A phenylalanine on a surface loop is the most distinctive residue of this site on the target, an AidA/PixA family protein from Shewanella. Beside that loop lie strands carrying a mix of hydrophobic and charged side chains. The binder is a 64-residue minibinder with three helices. Every structure and effect described here is computed, so each verdict rests on a prediction and none on an assay.

Target sequence: MSEVIDVLIEMDLESMPELSQDKANPTKGLNNFIFLRVKDANGVTGQGGAELRIKGEVGDNVRWRSTSLSGNFEKSVVLYNFASQSSQGGEISTPALHGGVKNEKTLTTKIMTPEQGGLPLSTELIATPYNYMESNLEAHGTITYQFSFQVNDSGSGELIGYGTWDPFINIED

Starting binder sequence: SSEEYKALMRGLLIAMRNGDEAGARRYFRQIRQYLDENPEDTLMMQMLRAHFNYYKELFFPDEQ

The phenylalanine is the target's F73, and the binder's helix 3 meets it with L43, M44 and M47. That helix continues past the target's S70 and E10 to L8, R65 and D6. Helix 1 runs alongside, covering the target's L69 and F35 and forming salt bridges with D12, E14 and E74. The starting binder serves as the current lead until a design improves on it.

The binder with Y5M is predicted to bind the target less avidly than the current lead. Y5, in helix 1, only grazes the target's L69, and methionine makes no lasting contact. Across the interface, the binder's H51 loses its hydrogen bond to the backbone of target S68 and its contact with G71. The ring may help seat the helices, since its own contact seems too slight to explain the loss.

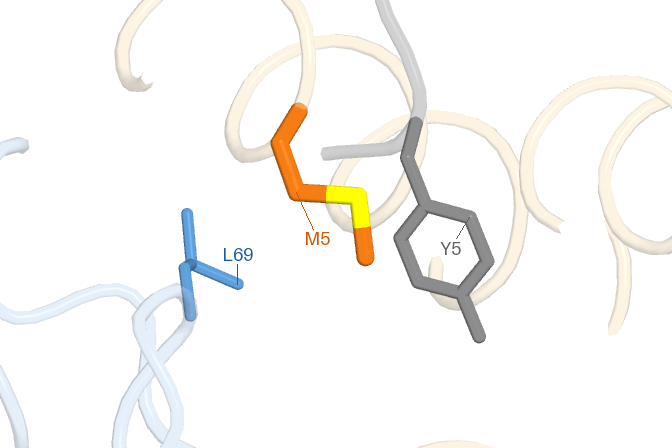
Y5M near the target's L69, with the old side chain in gray, the new one in orange and target residues in blue. The close-ups each come from a single predicted structure, whose polar contacts are dashed; the text follows the consensus of the predictions, so the two can differ.

Applied to this binder, Y5Q/R17N/L48F/E57R is predicted to be severely detrimental to binding. No reliable placement on the target emerges, so there are no new contacts to read. In the current lead, R17 hydrogen-bonds to the backbone of target N32 and lies across F35, G48 and G49, while L48 rests on target S70. Y5 is at the margin and E57 makes no regular contact. The damage cannot be assigned to any one mutation.

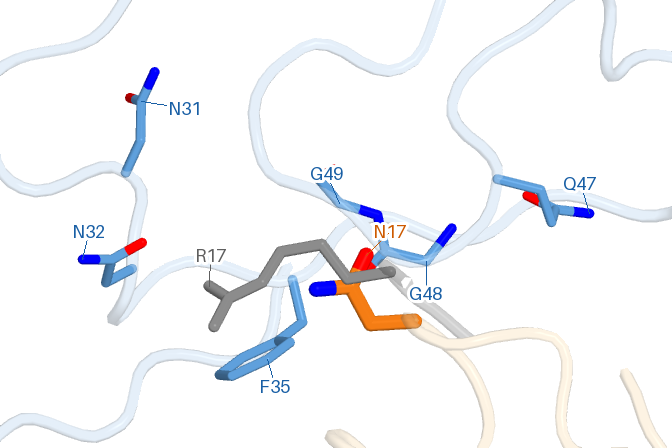
R17N with the target's N31, N32, F35, Q47, G48 and G49.

With L43M, the modelled hold of the binder on the target is essentially unchanged. Leucine sits against the target's F73, whereas the more flexible methionine only brushes it, and the binder's Y5 picks up a contact with target S70. Close packing from position 43 appears dispensable, perhaps because M44 and M47 also cover the ring. L43 stays.

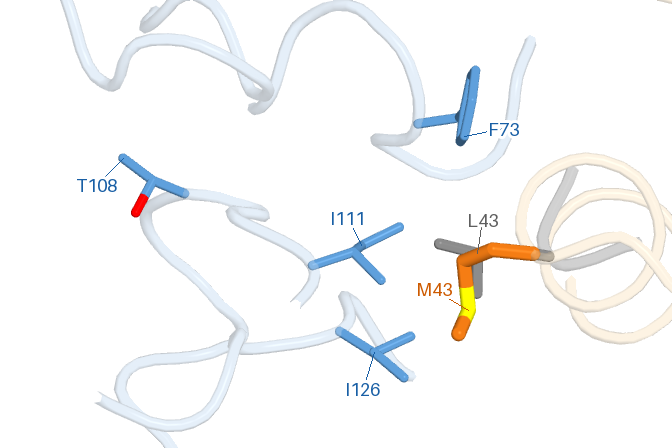
L43M with the target's F73, T108, I111 and I126.

Variant R17Q/D41Q/Q46Y/F59W behaves in the prediction as a compromised binder. Q17 still reaches the target's F35 and G48 but gives up G49 and the hydrogen bond to N32. Loop position 41 stays out of contact, and position 46 trades a glancing touch on target K105 for one on T109. W59 keeps the phenylalanine's contacts and adds target K39. The lost hydrogen bond is a possible cause, though this design alone cannot establish that.

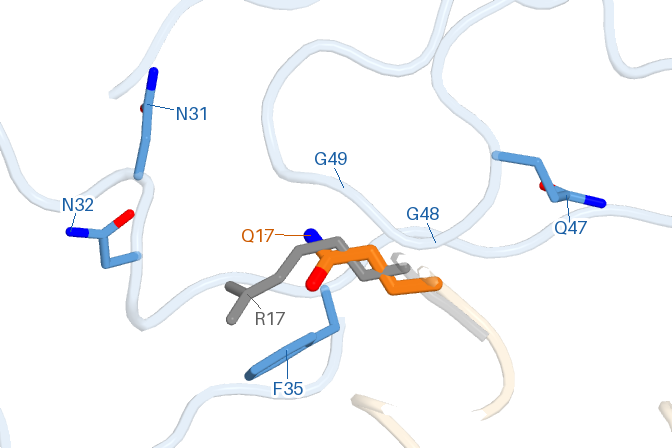
R17Q beside the target's N31, N32, F35, Q47, G48 and G49.

The binder with M44Q/Y54N/E57R/L58K is expected to bind far less avidly than the current lead. The model finds no dependable pose for it. Three interface residues of helix 3 become more polar at once: M44, which lies on the target's F73; Y54, which lies on L8 and R65 and hydrogen-bonds to the latter; and L58, which lies on D6. Stripping so much hydrophobic surface from one helix is a plausible cause, although E57R could also contribute.

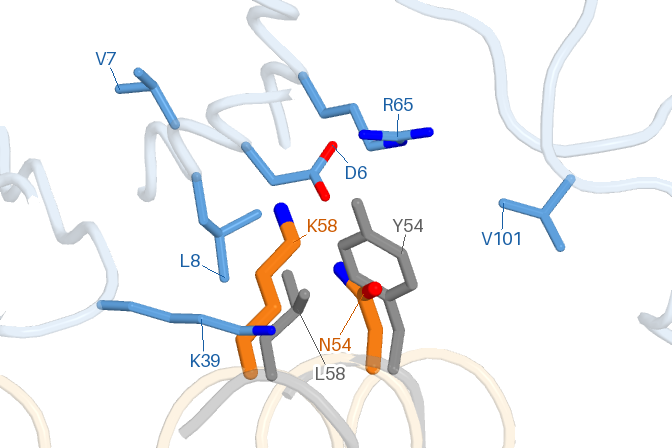
Y54N and L58K, with the variant laid onto the earlier design's pose, near the target's D6, V7, L8, K39, R65 and V101.

R17D is predicted to be neutral for binding the target. Aspartate keeps contact with the target's F35 and G48 and loses G49 and the N32 hydrogen bond, just as glutamine does. Even with the charge reversed there is no clear cost, so the arginine appears optional. That makes the missing hydrogen bond a poor explanation for the earlier R17Q combination. The current lead retains R17.

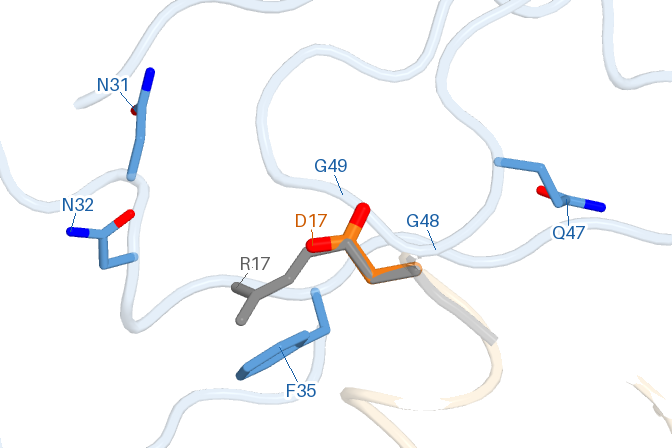
R17D among the target's N31, N32, F35, Q47, G48 and G49.

With F59W, the computed hold on the target stays about the same. At the end of helix 3, phenylalanine covers the target's L8, R37 and V38, and the larger indole extends to K39 as well. There is room for either ring, but the added contact brings no evident benefit and is not carried forward. Suspicion in the R17Q combination now shifts toward D41Q, Q46Y or the mutations acting together.

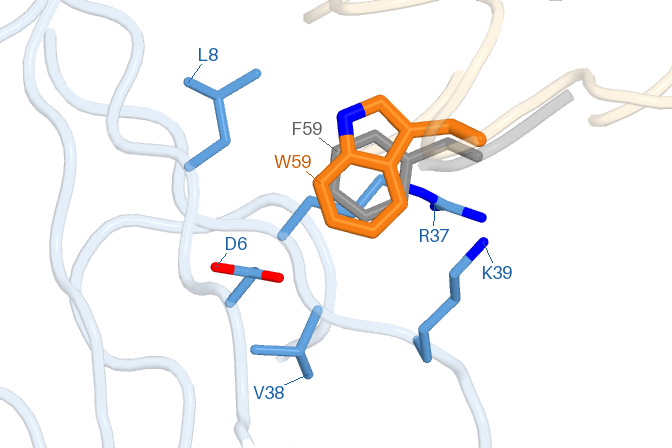
F59W with the target's D6, L8, R37, V38 and K39.

Variant L48T is modelled as a weaker binder than the current lead. Leucine reaches from helix 3 to the target's S70, and the shorter threonine no longer does. The binder's H51 again loses its hydrogen bond to the backbone of target S68. Threonine is more polar and less suited to a helix, so the cost may reflect both lost packing and poorer support for this stretch of the binder.

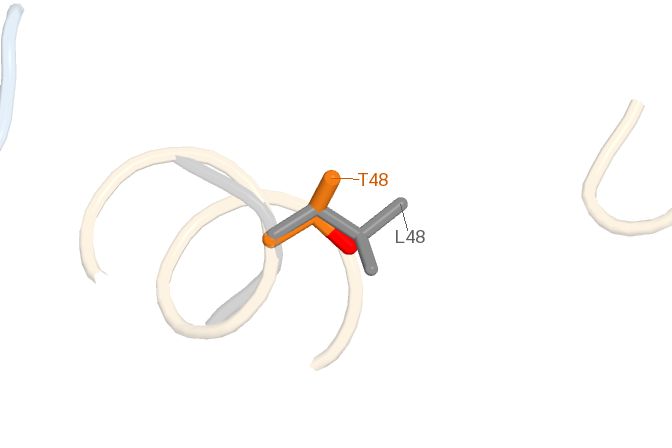
L48T, with the old binder laid onto the new pose and no target residue near enough to be drawn.

The binder with S2R/M44Y/M47S/H51V should, by prediction, bind about as avidly as the current lead. R2 replaces a hydrogen bond to the target's E74 with a salt bridge and also touches F73. Y44 stays on F73, while the small S47 only skims it. V51 cannot make the histidine's hydrogen bonds to target E10 and S68, but the binder's Y55 now bonds to E10. Gains may be offsetting losses here. H51 is replaceable in this setting, which cautions against blaming its S68 bond for the Y5M and L48T results. None of these mutations is kept.

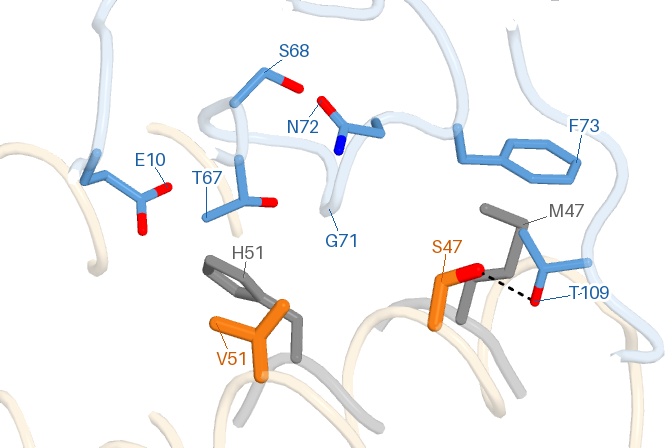
H51V and M47S with the target's E10, T67, S68, G71, N72, F73 and T109.

Applied to the current lead, R17T/Q46Y/M47T/E57Y is predicted to be strongly detrimental. T17 hydrogen-bonds to the backbone of target G48 but leaves F35, as does the binder's I14. T47 keeps target F73 and loses L107, Y46 settles on target I111, and Y57 makes no stable contact. Uncovering F35 may matter, as may putting two threonines into helices, but the contacts do not clearly account for so large a drop. Q46Y now appears in two weaker combinations without having been tested alone.

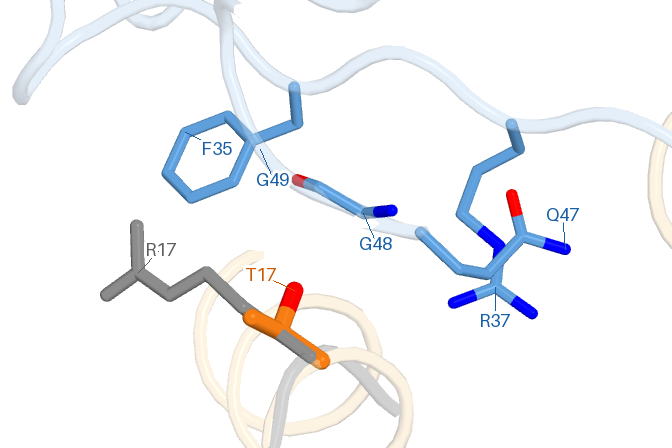
R17T, with the old binder laid onto the new pose, near the target's F35, R37, Q47, G48 and G49.

With I31L, the predicted grip on the target is much as before. This position lies in helix 2, and neither side chain makes sustained contact with the target. A conservative exchange away from the interface would be expected to do little, and I31 remains.

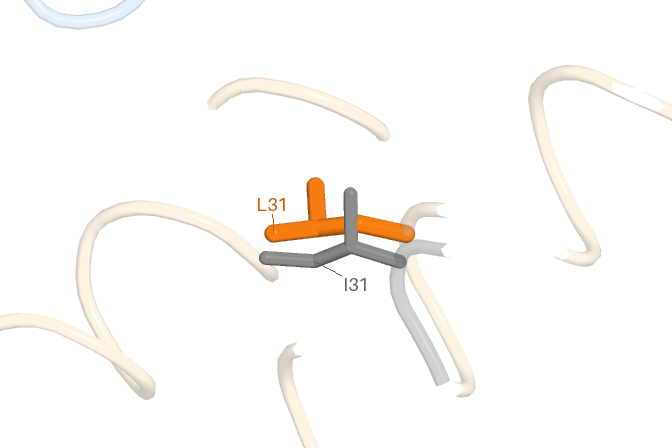
I31L, with no target residue close enough to be drawn.

Variant M16W behaves in the model as an improved binder. Both side chains lie against the target's R37, but tryptophan offers a broad aromatic face, which suits an arginine's aliphatic stem and flat, charged head. That better match is a likely source of the gain. Next door, the binder's R17 leaves target G48 and G49 and adds hydrogen bonds to the backbones of N31 and I34, while the binder's I14 slips off F35. This design becomes the current lead.

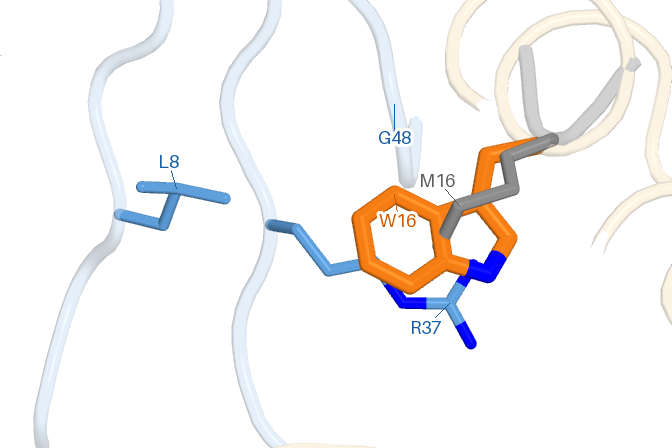
M16W with the target's L8, R37 and G48.

The binder with M47V is expected to bind as avidly as the current lead, which carries W16. Valine maintains the contact with the target's F73 and adds G71, so a long side chain seems unnecessary here. R17 loses its new hydrogen bonds to target N31 and I34 at no apparent cost, suggesting that they are not what makes M16W beneficial. M47 is retained.

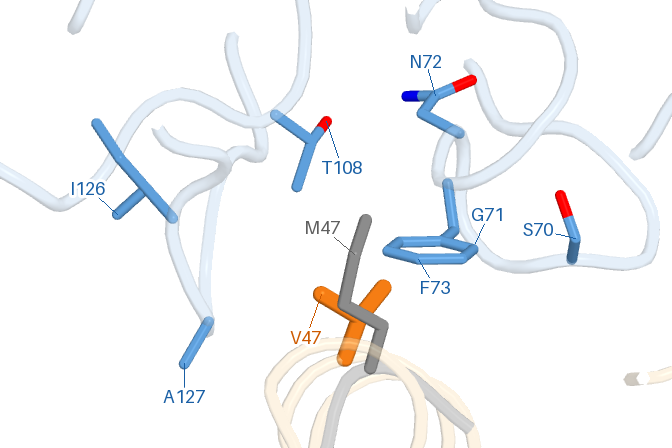
M47V with the target's S70, G71, N72, F73, T108, I126 and A127.

W16L/E21S/L48P/Y54F is predicted to be highly detrimental to binding. The binder shifts on the target, and R37 loses two of its partners' features: the ring at binder position 16 and the salt bridge from E21 in helix 2. L16 does still touch it. P48 drops the contact with target S70 and places a proline, which cannot donate a backbone hydrogen bond, inside helix 3. F54 keeps target L8 and R65 and adds Y130. The proline and the changes around R37 are all credible causes, and they cannot be separated.

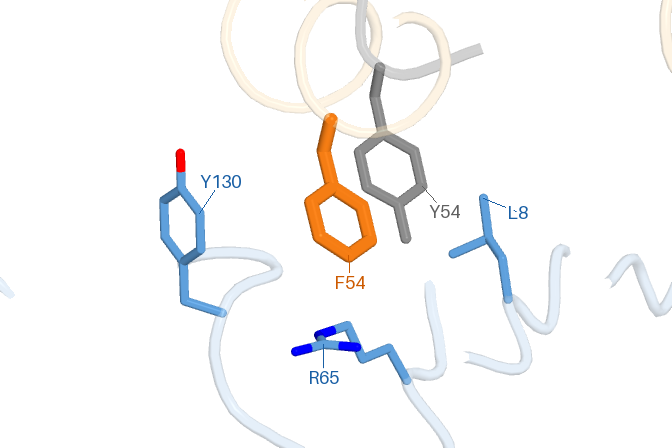
Y54F with the target's L8, R65 and Y130.

With M44Y/Y54M/Y55F/L58V, the modelled hold on the target loosens sharply. Y44 remains on the target's F73, as it does in the earlier neutral combination. M54 keeps target L8 but loses R65, and F55 lacks the hydroxyl with which Y55 bonds to target E10. V58 withdraws from target D6 and barely reaches K39. The lost contacts cluster toward the end of helix 3, which points to that region without identifying a single mutation.

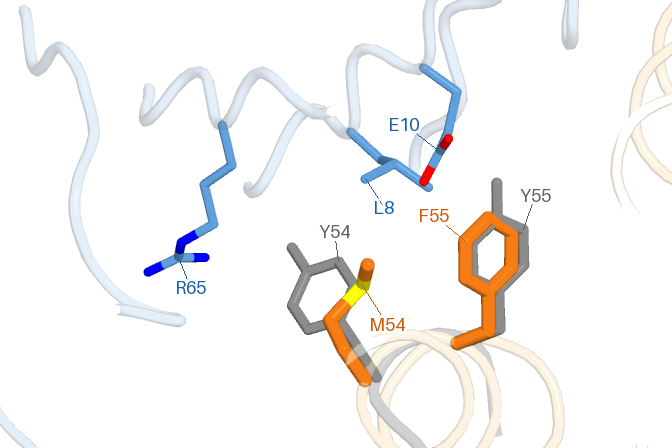
Y54M and Y55F with the target's L8, E10 and R65.

Variant K6M/L13V/Y54L/Y55I is predicted to be a stronger binder than the current lead. M6 gives up the lysine's salt bridges with the target's E14 and E74, packing against both while staying on L69 and S70. V13 keeps target E10 and F35 and adds L69, which the binder's M9 also regains. L54 leaves target L8 but holds R65 and gains Y130, and I55 has only light contact with L8 and E10. Closer hydrophobic packing around L69 may explain the gain, though no mutation is isolated. Neither tyrosine is essential in this setting, so the preceding loss may owe more to leaving target R65 or D6 than to the missing E10 bond. All four mutations are carried forward.

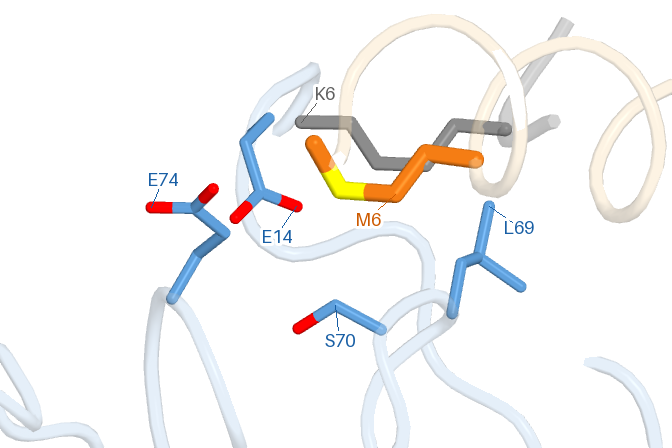
K6M with the target's E14, L69, S70 and E74.

The best design overall is therefore the starting binder with K6M/L13V/M16W/Y54L/Y55I. It is predicted to bind far better than the start, and its interface is modelled with confidence.

Final binder sequence: SSEEYMALMRGLVIAWRNGDEAGARRYFRQIRQYLDENPEDTLMMQMLRAHFNLIKELFFPDEQ

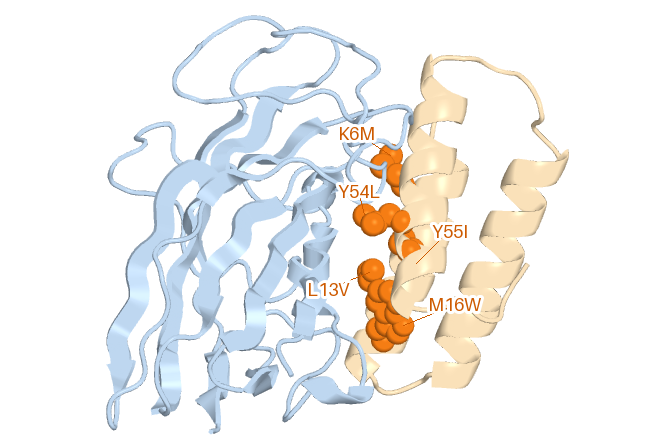
The final complex, with the target in pale blue, the binder in pale orange and side chains that differ from the start as orange spheres.

For this target, the predictions favor broad nonpolar coverage from helices 1 and 3. The clearest single preference is tryptophan at binder position 16, which in the final design covers the target's R37 and L8, with the binder's E21 nearby to pair with R37. Around the target's L69 and F35, the favored set is M6, M9, V13 and I14, together with R10 for a salt bridge to target D12. Y5 and L48, which both end up on target S70, are worth keeping, since a single replacement at either lowers predicted binding.

Along helix 3, the predictions support a hydrophobic residue at 44 against the target's F73, a side chain at 54 that stays on R65, leucine at 58 over D6, and an aromatic at 59 over L8 and R37. The evidence for 44, 54 and 58 comes only from combined mutations. Binder positions 17, 43 and 47 allow some variation, and neither the hydrogen bonds from 51 and 55 nor the salt bridges from 6 appear indispensable. The changes to avoid are threonine or proline at 48, several polar substitutions together on the binding face of helix 3, and combinations that pull the binder off the target's F35, R65 or D6.